# Side-chain swaps in a minibinder against a YigZ family protein

A binder at this site on a YigZ family protein from Eubacteriales has to satisfy a chemically mixed surface. A helix carries both hydrophobic and charged side chains, while neighbouring strands and loops offer further charges and backbone hydrogen-bonding groups. Every structure and outcome here is computed, and none rests on a binding measurement.

Target sequence: MQLYKSVYRAGEFRETINKSIFIAHVSPVRDDREAREFIACIKEGYKDATHNVPAFVTGNKQEHQWASDDGEPQGTSGPPVLNLLTEKELTNLAVVVTRYFGGIKLGTGGLVRAYSSAARGAIENAGICSVNSVVAVKCRMEYSYLNKLRSMEKDGGFYICNEEYTDKITVELKADSEKREELLSMIGNLTSGKGEILDIAEGTHRILL

Starting binder, 70 residues: SREEYRSRLEAPLDDADSADRRRLRRELARLYEAGSASEAEIRAFARAVSEATGYYLPTYAVLARRMLGQ

Modelled complex:
Amino acid sequence: MQLYKSVYRAGEFRETINKSIFIAHVSPVRDDREAREFIACIKEGYKDATHNVPAFVTGNKQEHQWASDDGEPQGTSGPPVLNLLTEKELTNLAVVVTRYFGGIKLGTGGLVRAYSSAARGAIENAGICSVNSVVAVKCRMEYSYLNKLRSMEKDGGFYICNEEYTDKITVELKADSEKREELLSMIGNLTSGKGEILDIAEGTHRILL
Amino acid sequence: SREEYRSRLEAPLDDADSADRRRLRRELARLYEAGSASEAEIRAFARAVSEATGYYLPTYAVLARRMLGQ
């Protein structure tokens, strides 16, 4: 079950427009505090830049949205980047677009396009993903079941995340949260009821789109 | 505080696969108990976290330095 869309990993993009250098950075963040920490980190690393324009969206339903023009003319930089995030239905991420002024003014429309273009490039390089609710089941079984378990992974609606080898095999299996009972039934059928369920935990999984 | 920075470093690890999460939590505990680390060690840890979670590497390095008082 998809909870939200975001970026798969941190990304960056650089371009020069009319001698101005635009450097966009994007990162997934878990909340407003992490967004502000990311922004502060970029600003510290680019404190010599003319502007460091930030925007973020957090909350699984995009509840928290913020941007600043960081000294650019009002509405020309931060808001265009924020609009890009909301139009792409992204949340739980932050963007900073750093600008080194090159001596040629871009005008209001030029600024809007430059900041949006740089942010878009960073998001594309980071990759857009869905973040899905999953269940992780840790179970222990005889080694004799392992080959069949692995063969079922392709079409079985689950995947094997971890294997630990002792007197028996301990595996961690992940599936969509809605398939919890299906996964547990499969383990029981595979092992003829002799498999041991050690733990069941909820989590998330990122799928690059 | 030192403990607060550790907690902030640990929370994003929930986004890693279970094997990576366990490994990175052990490494974080090691750094915390050691109380200091070289810049190379800090960046190697931050890179491992970034690869496992997607989190921005320099932010994680900054938090690690703060935890260590460096």
């Amino acid at each position: 079950m998809q909870l939200y869309k975001s970026v798969y990993r941190a990304g960056e993009f650089r371009e020069t427009i009319n001698k101005s250098i635009f450097i966009a950075h994007v990162s997934p963040v878990r909340d407003d505090r992490e967004a502000r920490e990311f922004i502060a980190c970029i600003k510290e690393g680019y404190k010599d830049a003319t502007h460091n324009v930030p925007a973020f969206v957090t909350g699984n339903k995009q509840e928290h949205q913020w941007a600043s023009d960081d000294g650019e003319p009002q509405g020309t930089s931060g808001p265009p980047v924020l609009n890009l995030l909301t139009e792409k239905e992204l949340t739980n991420l932050a963007v900073v677009v750093t600008r080194y002024f090159g001596g040629i003014k871009l005008g209001t429309g030029g600024l809007v396009r430059a900041y949006s273009s740089a942010a878009r490039g960073a998001i594309e390089n980071a990759g857009i993903c869905s973040v899905n609710s999953v269940v992780a089941v840790k179970c222990r079984m005889e080694y004799s079941y392992l080959n069949k378990l692995r063969s079922m992974e392709k079409d079985g609606g689950f995947y094997i995340c971890n294997e630990e080898y002792t007197d028996k095999i301990t595996v961690e299996l992940k599936a969509d949260s809605e398939k919890r009972e299906e996964l547990l039934s499969m383990i029981g059928n595979l092992t003829s009821g002799k498999g041991e369920i050690l733990d069941i935990a909820e989590g998330t999984h990122r799928i690059l789109l | 505080s030192r403990e607060e920075y550790r907690s902030r470093l640990e929370a994003p690890l929930d986004d890693a696969d279970s094997a990576d999460r366990r490994r990175l939590r052990r490494e974080l505990a090691r750094l915390y108990e050691a109380g200091s680390a070289s810049e190379a060690e800090i960046r190697a840890f931050a890179r491992a976290v970034s690869e496992a979670t997607g989190y921005y590497l320099p932010t994680y390095a900054v938090l690690a330095r703060r935890m260590l008082g460096q």

Each mutant is compared with the parent sequence, meaning the best design up to that point. Swaps always refer to the binder.

## A11Q, G54Y and Y56A

Against the target, the form with A11Q, G54Y and Y56A is predicted to perform far worse than the parent sequence. In the parent, helix 1 residue A11 grazes target R30, and loop residue G54 makes a backbone hydrogen bond with target A10. Nearby Y56 rests against target A10, H25, F38 and I42, with its backbone bonded to target S27. The mutant cannot be placed reliably, and the loss cannot be assigned to any one swap. All three are dropped.

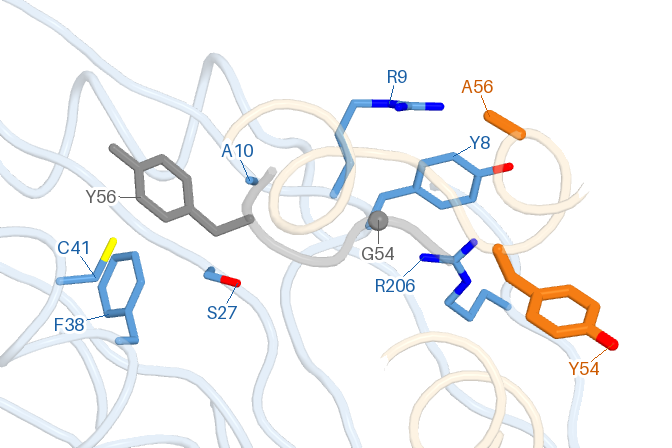
Y56A and G54Y, overlaid on the parent's pose near target A10, S27 and F38, with old side chains gray, new ones orange and target residues blue. These views use one predicted model apiece and draw its polar contacts as dashes; the text counts only contacts that most of the models share.

## V62M

V62M is predicted to outperform the parent sequence. Valine in helix 4 only brushes target C41, whereas methionine packs against both C41 and E37 on the target helix. The longer, flexible side chain probably spans a gap that valine leaves open. V62M is carried forward.

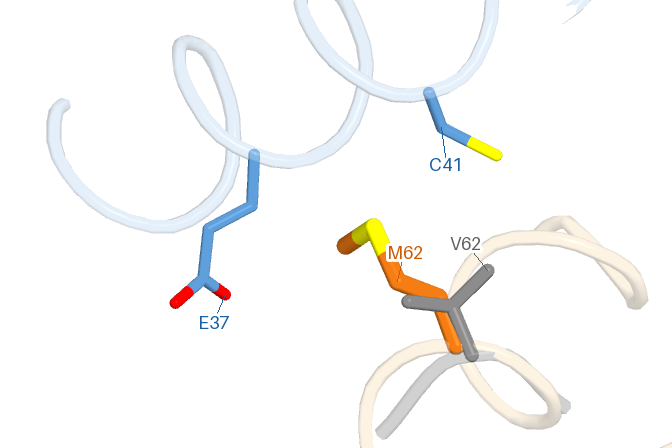
V62M with target E37 and C41.

## Y55S

The prediction for Y55S is that binding holds steady. The loop tyrosine lies against target P28, V29 and R30, while serine makes only glancing contact with target A10, S27 and P28. Elsewhere, binder L63 gains packing on target E37, and binder T53 loses its backbone hydrogen bond to target R206. The ring appears dispensable, perhaps because the new packing compensates. The parent keeps Y55.

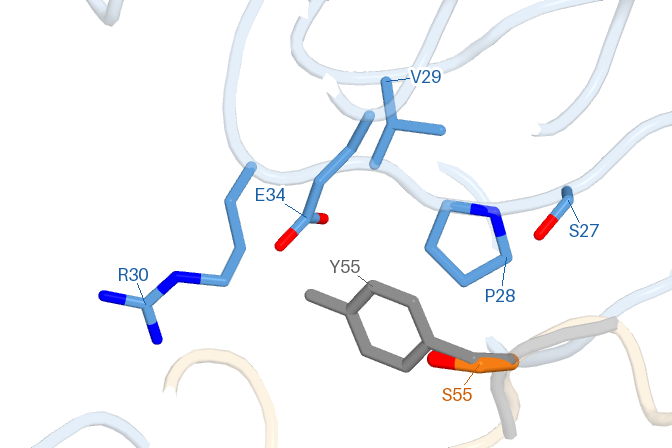
Y55S with target S27, P28, V29, R30 and E34.

## Y56V

For Y56V, computed binding to the target is much weaker, and no dependable bound arrangement emerges. A short, branched valine presumably cannot cover the patch that tyrosine occupies among target A10, H25, F38 and I42. Y56 stays.

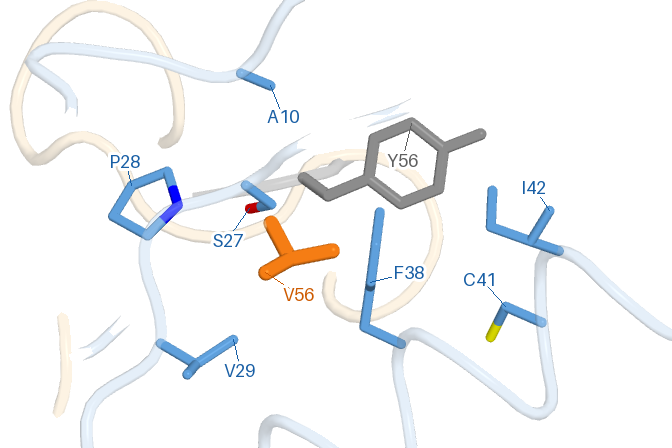
Y56V with target residues including A10, S27, F38 and I42.

## Y56L

With Y56L, the binder is expected to bind far less tightly. Leucine reaches further than valine, yet the position of this mutant is also uncertain. Hydrophobicity alone seems insufficient to replace tyrosine's broad, flat ring. The swap is discarded.

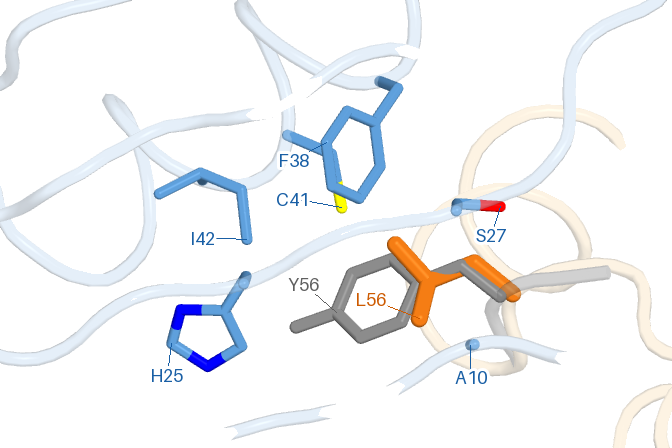
Y56L, overlaid on the parent's pose near target A10, H25, F38 and I42.

## T59V

Against the target, the T59V form is predicted to perform better than the parent sequence. Threonine in helix 4 scarcely meets target F38 and C41, while valine packs on both. The two residues are similar in shape, so exchanging a hydroxyl for a methyl probably suits these nonpolar neighbours. The gain comes despite a lost salt bridge between binder E4 and target R33. T59V joins the parent sequence.

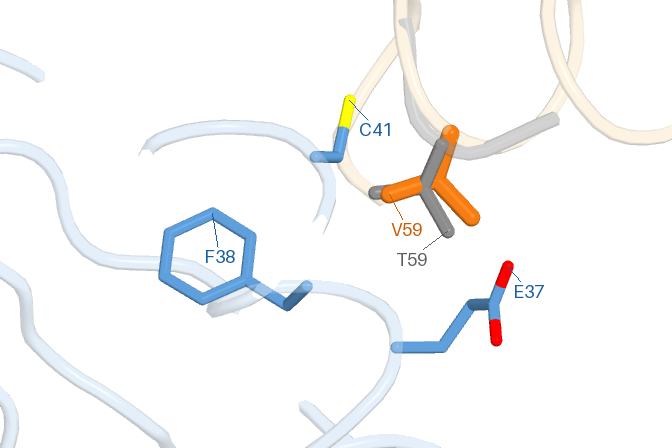
T59V with target E37, F38 and C41.

## A19E

A19E roughly matches the parent sequence in the predictions. Neither alanine nor glutamate at this helix 2 position has a persistent target contact, so the added charge apparently finds no partner. A19 is retained.

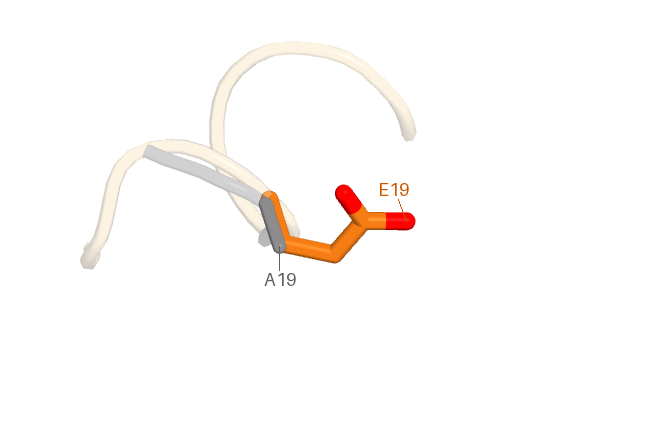
A19E, with no target residue close enough to be drawn.

## S18A, E51R and R66L

For S18A, E51R and R66L together, the computed result is essentially unchanged binding. In helix 2, alanine gives up serine's hydrogen bond to target E172, leaving a faint contact. In helix 3, R51 just reaches target R9, where E51 had no stable contact. Position 66 in helix 4 engages the target with neither side chain. The hydrogen bond looks expendable, although opposing effects could cancel. None of these swaps is kept.

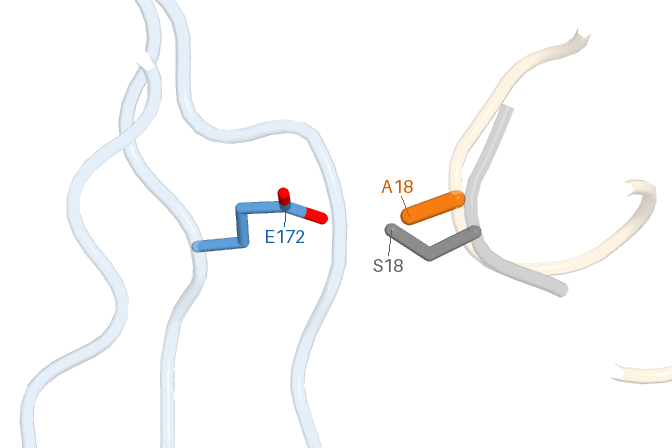
S18A with target E172.

## P12G

For P12G, predicted binding to the target is stronger. Proline in helix 1 packs on target R30, which glycine hardly touches. Binder Y56 also loses its packing on target H25, and binder V59 its packing on target C41. These contacts do not explain the gain, though removing proline may relieve a backbone constraint. P12G is adopted.

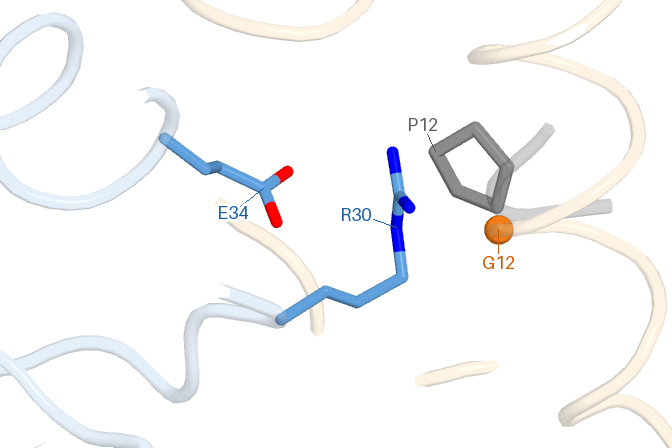
P12G with target R30 and E34.

## S18P, Y56F and Y60I

With S18P, Y56F and Y60I, the binder is expected to bind more tightly. P18 packs on target E172 in place of serine's hydrogen bond. F56 preserves the backbone bond to target S27 and the packing on A10, F38 and I42, and its packing shifts from S27 to H25. In helix 4, I60 abandons tyrosine's hydrogen bond and packing with target E34, while V59 regains target C41.

Phenylalanine plausibly suits the largely nonpolar patch by keeping the ring without its hydroxyl, but no individual swap can be credited. All three are carried forward.

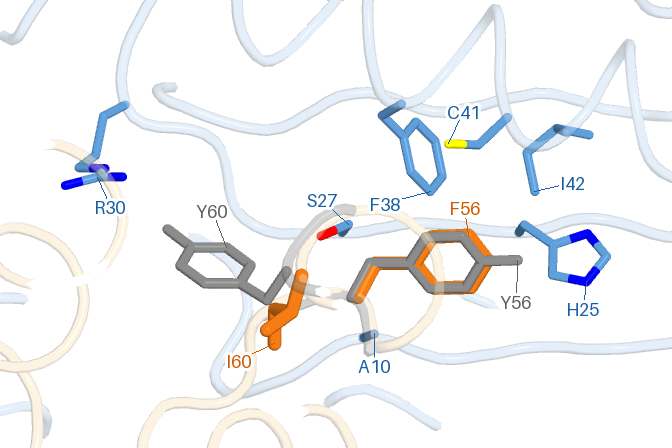
Y56F and Y60I with target residues including A10, H25, S27, F38 and I42.

## G12P

Against the target, the G12P form is predicted to perform worse than the parent sequence. Proline restores the packing on target R30 that glycine largely lacks. Glycine is thus favored in both sequence backgrounds, suggesting that proline's rigidity costs more than its contact provides. G12 remains.

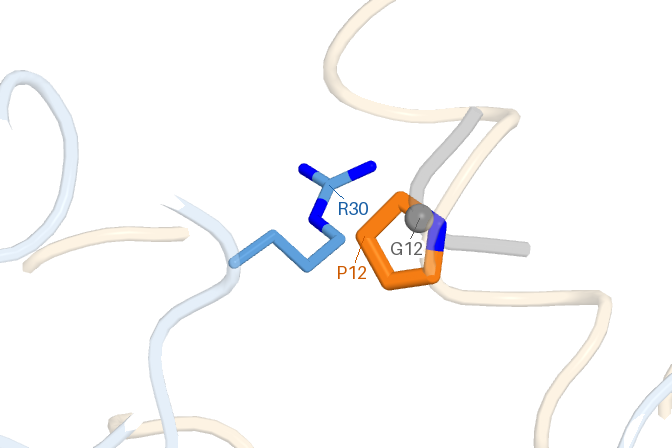
G12P with target R30.

## G54Y

G54Y is predicted to underperform the parent sequence by a wide margin. Tyrosine keeps glycine's backbone bond to target A10 and adds packing on target Y8 and R9. However, binder T53 loses its bond to target R206, and binder F56 no longer packs on A10. A bulky side chain probably disturbs the seating of the loop, which may also contribute to the earlier result with A11Q, G54Y and Y56A. The parent keeps G54.

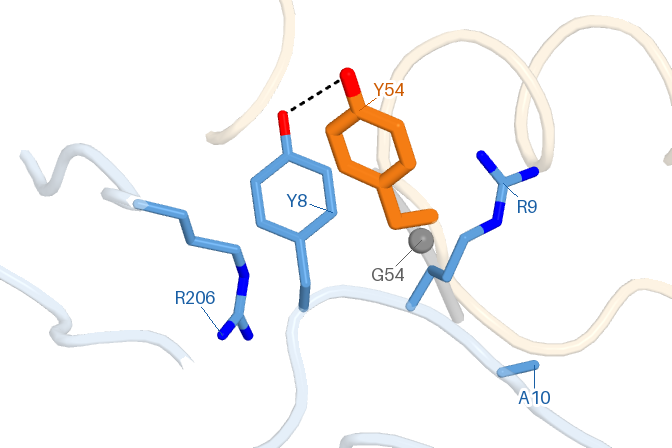
G54Y with target Y8, R9, A10 and R206.

## F56L

The prediction for F56L is that binding deteriorates sharply. Leucine still packs on target A10 and F38, but loses H25, I42 and the backbone bond to S27. The bond from binder T53 to target R206 also disappears. Together with Y56V and Y56L, this suggests that an aromatic ring both fills the patch and positions the loop backbone. F56 stays.

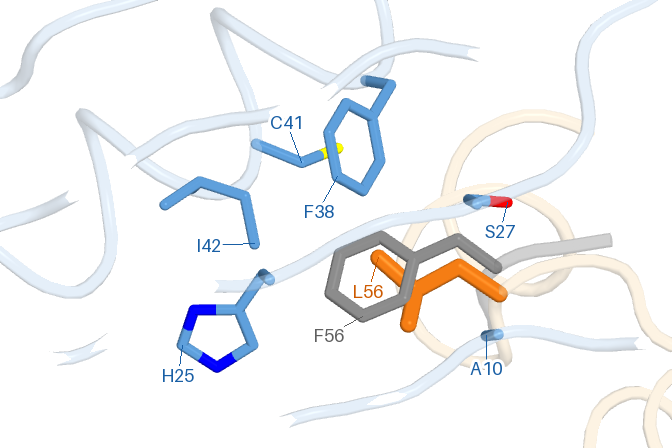
F56L with target residues including A10, H25, S27, F38 and I42.

## D17S, E51Y and F56L

For D17S, E51Y and F56L combined, modelled binding to the target is much weaker. Loop position 17 has no lasting contact as either residue, and Y51 merely skims target R9, as E51 does in the current parent. L56 brings the same contact losses as it does alone. F56L is therefore likely to account for the decline, which the other swaps do not rescue. The set is dropped.

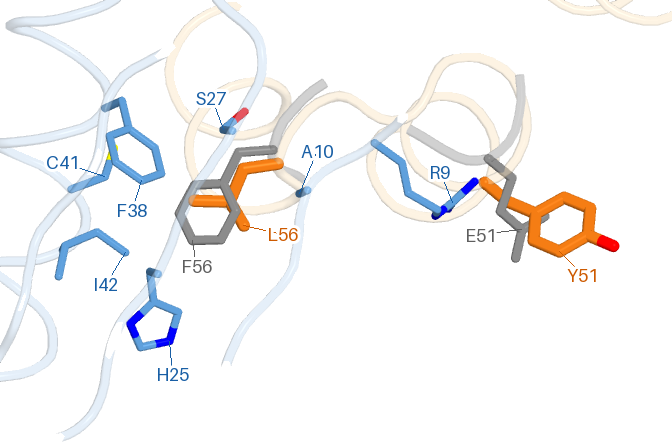
F56L and E51Y with target residues including R9, A10, H25, F38 and I42.

## E4D

With E4D, the binder is expected to bind about as tightly as before. In the current parent, this helix 1 glutamate again forms a salt bridge with target R33, which the shorter aspartate does not sustain. The bridge apparently contributes little, consistent with its loss in T59V. E4 is retained.

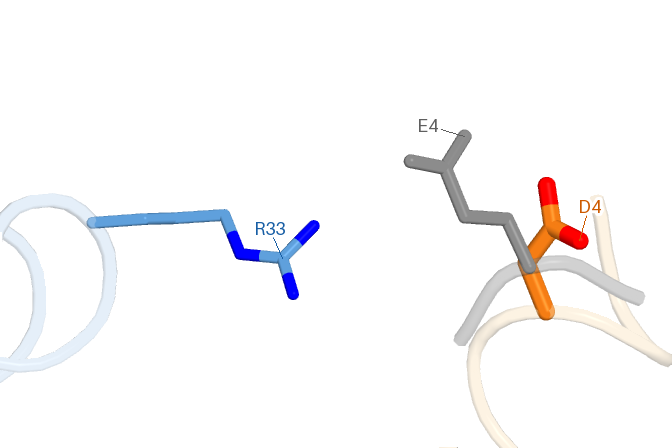
E4D with target R33.

## The resulting design

The best design carries P12G, S18P, Y56F, T59V, Y60I and V62M. It is predicted to bind far better than the starting binder, with a confidently modelled interface.

Final binder: SREEYRSRLEAGLDDADPADRRRLRRELARLYEAGSASEAEIRAFARAVSEATGYFLPVIAMLARRMLGQ

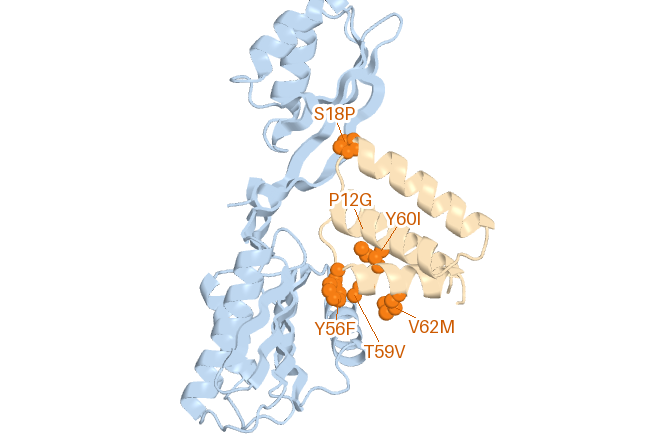
The final complex, with the target pale blue, the binder pale orange and side chains that differ from the start as orange spheres.

## What this target wants from a binder

The predictions favor an aromatic ring at binder position 56, set against target A10, H25, F38 and I42, and glycine at 54. These appear to support backbone hydrogen bonds from binder T53, G54 and F56 to target R206, A10 and S27, respectively. Helix 4 is best served by nonpolar side chains along the target helix, with valine at 59 against F38 and C41, and methionine at 62 against E37.

Binder R8 forms a salt bridge with target E37, but its importance is untested. P18 and I60 are supported only in combination with F56, while positions 4, 19 and 55 tolerate the swaps tried. The predictions argue against valine or leucine at 56, a bulky tyrosine at 54, and proline in place of glycine at 12, even where the latter two add contacts of their own.